Researcher: The target is a parvovirus coat protein VP1-like protein from Bacillales, possibly a single domain: MQRRRRAGKGLCYPGYNWCGPGCSGPWGPTNQVDSCCKKHDDCYKRFGPTKQCDEMLLNCLQSQINPRTKMGRDARLFYNVMRLRYDLR

The starting binder is a nanobody: QVQLQESGGGLVQAGGSLRLSCTTSGRTLIIQLVSWFRQAPGEEREFVGAIMRVGGNTDYADSVKGRFTISRDNAKNTFYLQMNSLKTEDTAVYYCAATTMFFGSREPRYDYWGQGTQVTVSS

Folding the sequences together gives this model.
Amino acid sequence: MQRRRRAGKGLCYPGYNWCGPGCSGPWGPTNQVDSCCKKHDDCYKRFGPTKQCDEMLLNCLQSQINPRTKMGRDARLFYNVMRLRYDLR
Amino acid sequence: QVQLQESGGGLVQAGGSLRLSCTTSGRTLIIQLVSWFRQAPGEEREFVGAIMRVGGNTDYADSVKGRFTISRDNAKNTFYLQMNSLKTEDTAVYYCAATTMFFGSREPRYDYWGQGTQVTVSS
């Protein structure tokens, strides 16, 4: 199988318009964490999938982590998942 | 880093049902989305449906909506494709594939693929 072949659609995490693989609007961000994801999507669009874009997302998500809210728990989840991939590269 | 293996294919009569499994192993926590695809001889590979590993949202191709259901069992690292009301045009090799891409890609790349399992629907 070709590693660069595009063979399907993306999906958004529930409650988000910009967070998720292949999740890119068209509606505005639903909350501050979704804004982090949109900024990341915009960064990728302008500069490609650089480590700097990923660092920006990690920093944005980290500032939103809060165990007392659903959005804050989502921020933790997204941070942890992105951190795993970031650390591999 | 991630391995996928399909199972459960076979021969089934039109109108029947079949459930496919996609067992994942390796660094499964980096999987964001698992999708099922199919390819009949002489045709391009076709998206069937997808499920988020976390949250469990699904999406389906119009041709299978209402007949196919994707689910997951996180404890078993396994994703399922339940196929009901099968038609002869559902005959294909079925693949599961995974993307580890997070955000910022409009069309995710599926870097990890299973070997495929044949489904044949007879009239």
């Amino acid at each position: 199988m070709q590693r660069r072949r595009r063979a399907g659609k993306g999906l958004c995490y529930p409650g988000y318009n910009w967070c998720g693989p292949g999740c890119s609007g068209p509606w505005g961000p639903t909350n501050q964490v979704d804004s982090c994801c949109k900024k990341h999507d915009d960064c990728y669009k302008r500069f490609g999938p650089t480590k700097q874009c990923d660092e920006m997302l990690l920093n944005c998500l980290q500032s939103q982590i809060n165990p007392r809210t659903k959005m804050g728990r989502d921020a933790r989840l997204f941070y942890n998942v992105m951190r795993l991939r970031y650390d591999l590269r | 880093q991630v391995q996928l293996q399909e199972s459960g294919g076979g021969l089934v009569q039109a109108g029947g049902s079949l459930r496919l499994s996609c067992t994942t192993s390796g660094r499964t926590l980096i999987i964001q989305l698992v999708s099922w695809f199919r390819q009949a001889p002489g045709e391009e590979r076709e998206f069937v449906g997808a499920i988020m590993r976390v949250g469990g949202n699904t999406d389906y191709a119009d041709s299978v909506k209402g007949r196919f259901t994707i689910s997951r069992d996180n404890a078993k690292n396994t994703f399922y494709l339940q196929m009901n009301s099968l038609k002869t045009e559902d005959t294909a090799v079925y693949y599961c594939a995974a993307t580890t891409m997070f955000f910022g890609s409009r069309e995710p790349r599926y870097d990890y693929w299973g070997q495929g399992t044949q489904v044949t629907v007879s009239s």

Where does it sit?

Modeller: Across target loops that include Leu11, Tyr13 and Pro21, and helices carrying Asp41 and Leu77 through Arg85. Structures and binding effects alike are computed, not measured. Numbering is sequential along each chain, without an antibody scheme.

Researcher: Is the nanobody a worse binder after M52I and T100R?

Modeller: No, predicted binding is about the same, so we keep the start as the working design. In CDR2, Ile52 keeps methionine's contacts and adds target Cys12. In CDR3, Arg100 loses threonine's hydrogen bond to target Arg85.

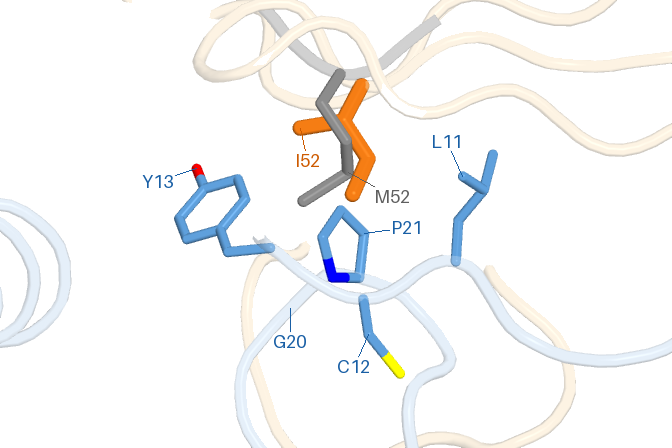
M52I beside target Leu11, Cys12, Tyr13 and Pro21, with the old side chain gray, the new orange and target residues blue. Here and below, any dashes link polar atoms that lie close in one sampled model; the discussion ignores those that don't recur across predictions.

Researcher: Does the F103H and Y110L design retain less affinity?

Modeller: Yes, it is predicted to retain less, with no reliable placement. In CDR3, Phe103 originally meets target Tyr13, Leu57 and Phe78, while Tyr110 hydrogen-bonds to the backbone of target Lys9. Polar histidine may suit that greasy patch poorly, and leucine lacks tyrosine's hydroxyl.

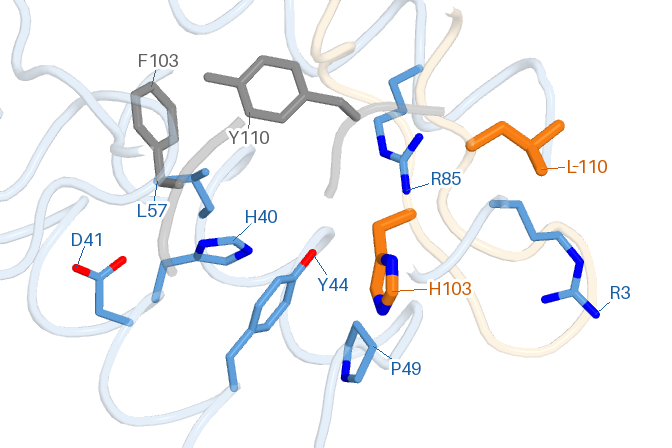
F103H and Y110L laid onto the earlier pose, with target Asp41, Tyr44 and Leu57.

Researcher: What happens to binding with G104M?

Modeller: Little changes in the prediction, and the edit is left out. This CDR3 glycine's backbone hydrogen bond to target Asp41 gives way to glancing contacts, suggesting the bond is dispensable here.

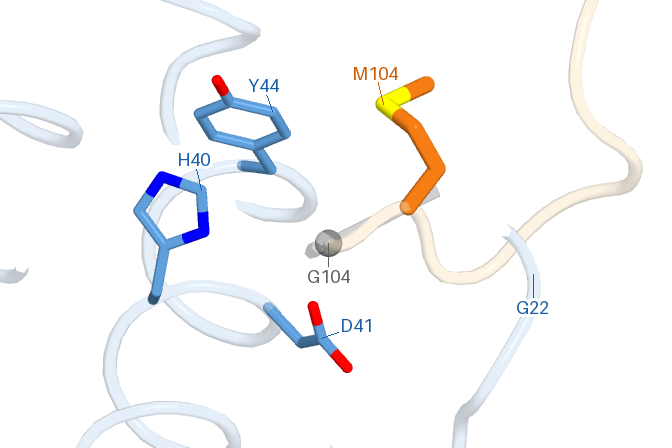
G104M near target Gly22, His40, Asp41 and Tyr44.

Researcher: Is it a worse binder after L33R and T100L?

Modeller: Yes, modelled binding is worse, and the pose uncertain. Leu33 in CDR1 rests against target Leu11 and Pro21, a nonpolar surface where arginine's charge is probably unwelcome. Leu100 also removes the hydroxyl available to target Arg85, so either edit could contribute.

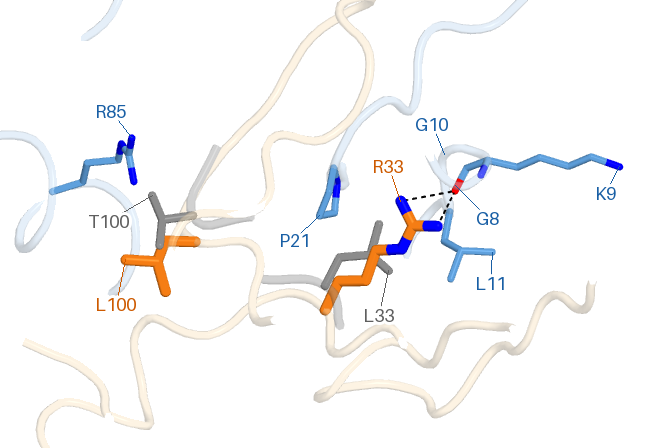
L33R and T100L with target Leu11, Pro21 and Arg85.

Researcher: Does the Q32H and L33M design hold less affinity?

Modeller: No, it is predicted to hold more, and becomes the working design. In CDR1, His32 presses against target Val81, which glutamine only grazes, while Met33 preserves the nonpolar contacts. Binder Phe102 also shifts toward target Phe78. The edits' separate contributions are unknown.

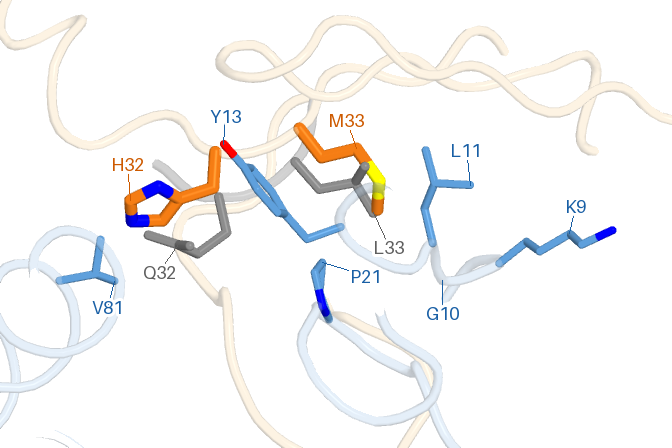
Q32H and L33M with target Leu11, Pro21 and Val81.

Researcher: What happens if we now go with M52I alone?

Modeller: Predicted binding gets weaker, with no dependable pose. Met52 lies against target Leu11, Tyr13 and Pro21. Isoleucine is tolerated alongside T100R in the starting design, so the fit of its branched side chain may depend on the surrounding sequence.

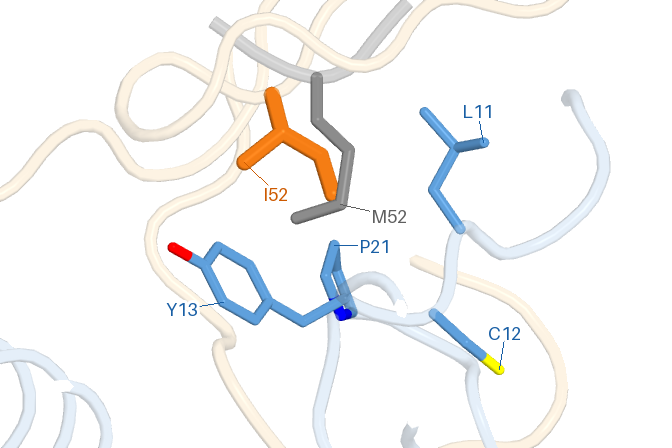
M52I against target Leu11, Cys12, Tyr13 and Pro21.

Researcher: Is binding worse after D59A and G104H?

Modeller: Yes, it is computed to be worse, and the new contacts are unresolved. Alanine removes a CDR2 negative charge near target Lys9. Histidine might disrupt Gly104's backbone hydrogen bonds to target Gly22 and Asp41, though methionine's earlier tolerance argues against blaming bulk alone.

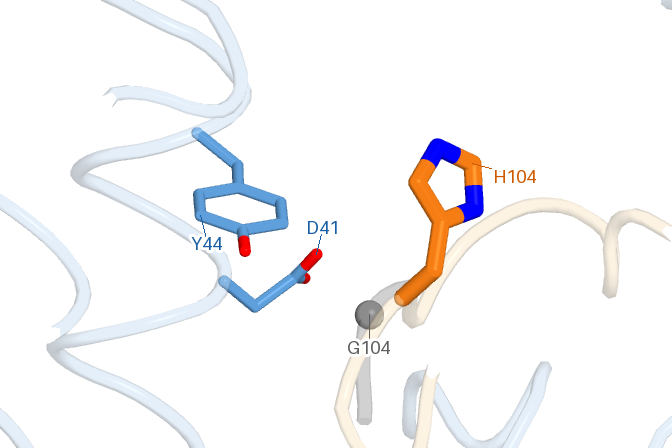
G104H beside target Asp41 and Tyr44.

Researcher: Does the M52V and Y110W design retain less affinity?

Modeller: Yes, far less in the prediction, without a trustworthy pose. Valine may be too short to replace Met52 on the target loops, and tryptophan may fit poorly where Tyr110 meets target Ala7.

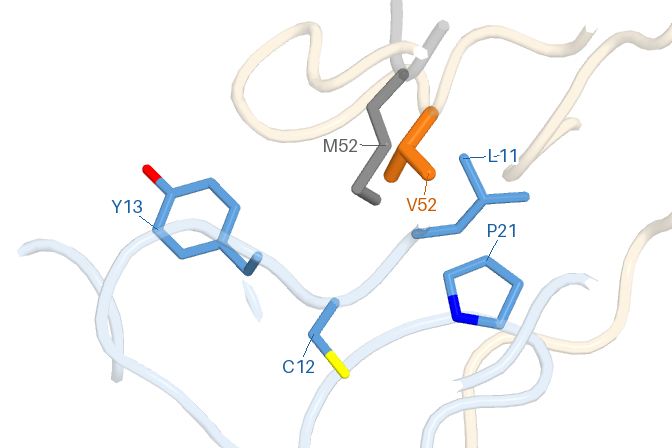
M52V with target Leu11, Cys12, Tyr13 and Pro21.

Researcher: What happens with H32F and N57I?

Modeller: Modelled binding weakens. Phe32 keeps target Val81 and adds Arg85. In CDR2, Ile57 contacts target Tyr13 and Pro14 but forfeits asparagine's hydrogen bond to the Cys12 backbone. Nonpolar contact may not repay that loss.

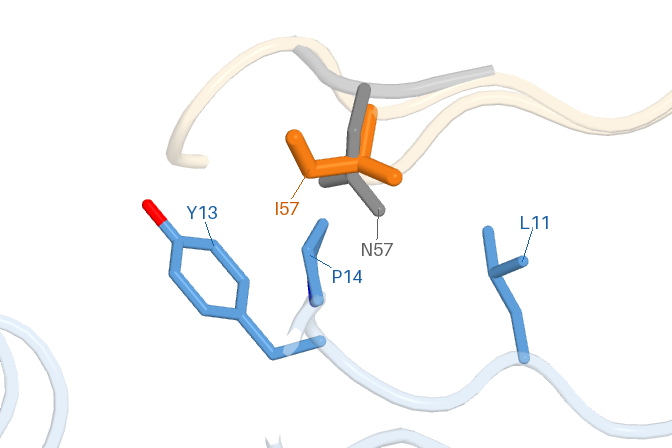
N57I near target Leu11, Tyr13 and Pro14, with the old binder laid onto the new pose.

Researcher: Is it a worse binder after V54I and M101E?

Modeller: No, it is predicted to bind far better, and both edits join the working design. The contacts hardly explain it: CDR2's Ile54 still meets target Leu77, and CDR3's Glu101 only brushes target Pro21. Fuller hydrophobic packing or attraction to target Arg85 might contribute.

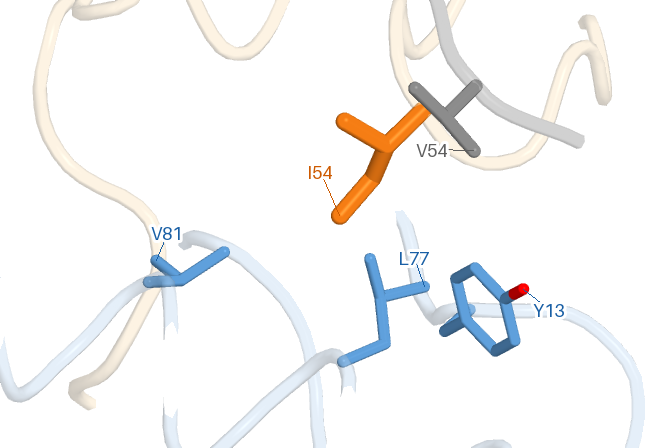
V54I beside target Tyr13, Leu77 and Val81.

Researcher: Does the G55F and E101R design keep less affinity?

Modeller: Yes, expected affinity falls. Phe55 in CDR2 reaches target Tyr13, Leu77, Phe78 and Val81, but binder Ile54 loses its contact with Leu77. Arg101 also puts positive charge near target Arg85. Displacement and repulsion are both plausible causes.

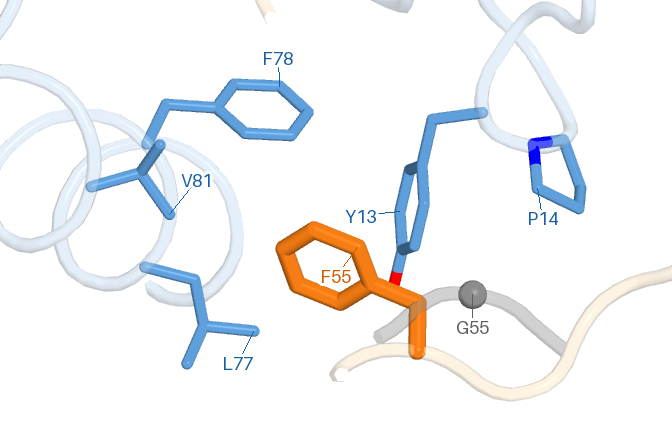
G55F among target Tyr13, Leu77, Phe78 and Val81.

Researcher: What happens with T58L and R109E?

Modeller: Computed binding gets weaker. Position 58 in CDR2 skims target Leu11 either way, while Glu109 in CDR3 gains a salt bridge to target Arg6. These contacts leave the decline unexplained.

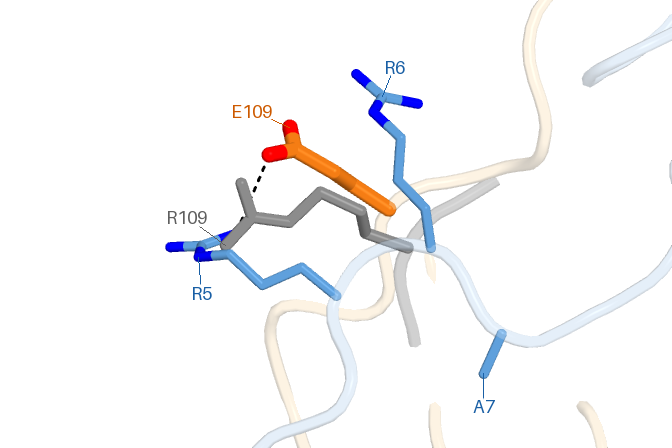
R109E beside target Arg5, Arg6 and Ala7.

Researcher: Is binding worse after R106K?

Modeller: No, it is predicted to be about the same, and Arg106 stays. Both CDR3 side chains are positive and scarcely reach target Gly22, so there is probably little to gain or lose.

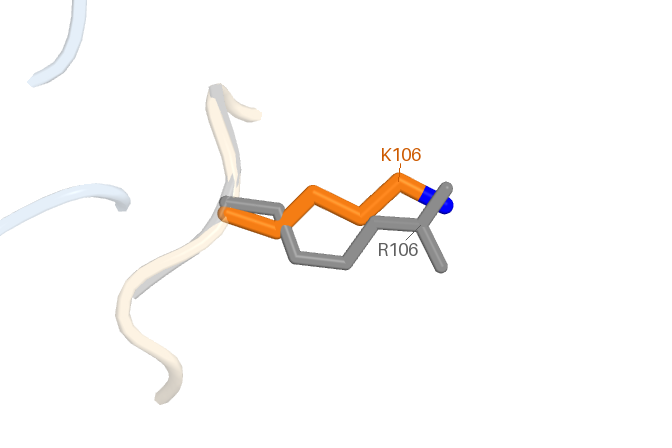
R106K, with no target residue close enough to draw.

Researcher: Does the I54F design retain less affinity?

Modeller: Yes, far less is predicted. Isoleucine's packing against target Leu77 gives way to faint contacts, and binder Phe102 and Phe103 lose target Pro21 and Val81, respectively. The rigid ring seems to fit badly enough to disturb CDR3.

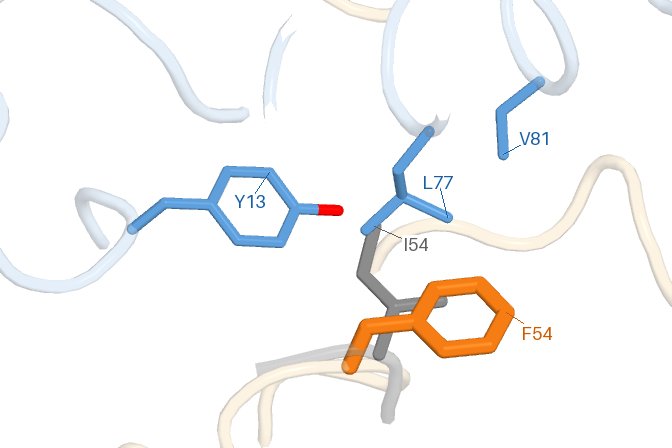
I54F near target Tyr13, Leu77 and Val81.

Researcher: What happens if we go with G55A?

Modeller: Predicted binding improves, and Ala55 joins the working design. Glycine only grazes target Tyr13, whereas alanine nestles against Tyr13 and Pro14. A methyl group apparently fills a small gap without displacing binder Ile54, as phenylalanine may do.

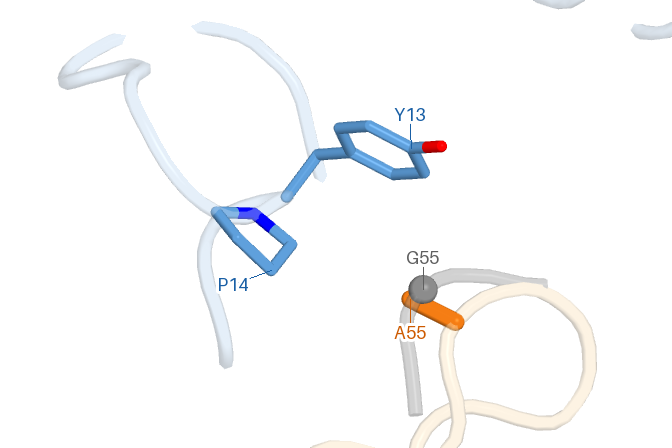
G55A beside target Tyr13 and Pro14.

Researcher: Is it a worse binder after F102V?

Modeller: Yes, modelled binding is worse. Phe102 spans target Gly20 and Pro21 in a loop and Phe78 and Val81 in a helix. Valine reaches only helical Val81, Met82 and Arg85, and the working design's salt bridge from Glu101 to target Arg85 disappears. The ring's reach probably matters.

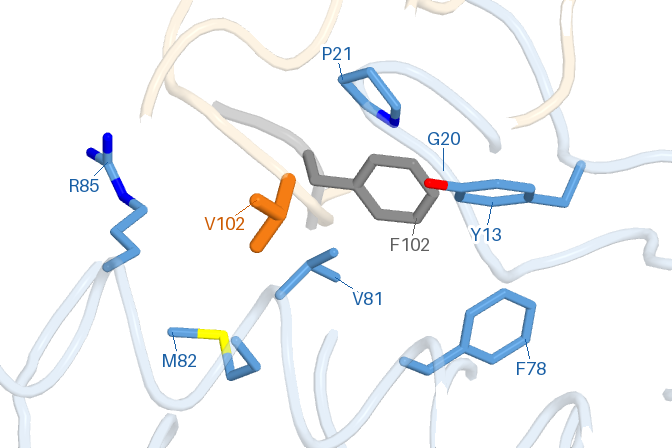
F102V among target Pro21, Phe78, Val81 and Arg85.

Researcher: Which design is best overall?

Modeller: The one carrying Q32H, L33M, V54I, G55A and M101E, predicted to bind far better than the start: QVQLQESGGGLVQAGGSLRLSCTTSGRTLIIHMVSWFRQAPGEEREFVGAIMRIAGNTDYADSVKGRFTISRDNAKNTFYLQMNSLKTEDTAVYYCAATTEFFGSREPRYDYWGQGTQVTVSS

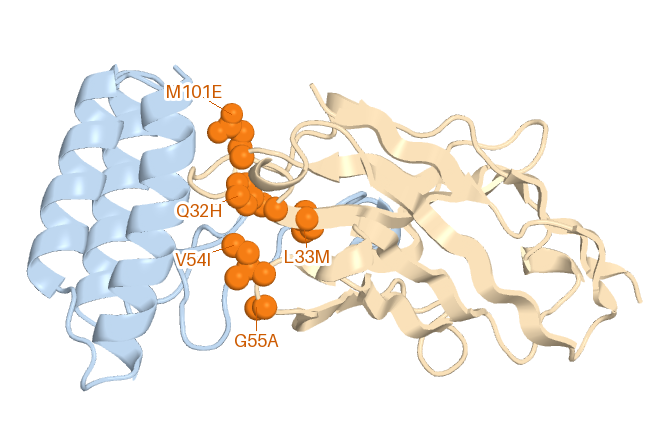
The final complex, with the target pale blue, the binder pale orange and side chains differing from the start as orange spheres.

Researcher: What does this target want from a binder?

Modeller: The predictions favor closely fitted hydrophobic side chains. Binder Met33 and Met52 cover target Leu11, aromatic Phe102 and Phe103 engage target Phe78 and Val81, aliphatic Ile54 meets target Leu77, and small Ala55 sits against target Tyr13 and Pro14.

Around these, the favored design keeps polar partners: binder Asn57 hydrogen-bonds to the target's Cys12 backbone, and acidic Asp59 and Glu101 pair with target Lys9 and Arg85.

Single edits argue against phenylalanine at binder position 54, valine at 102 and, in this background, isoleucine at 52. Paired edits suggest, less firmly, avoiding arginine at 33 or 101, a large ring at 55, a nonpolar residue at 57 and histidine at 103.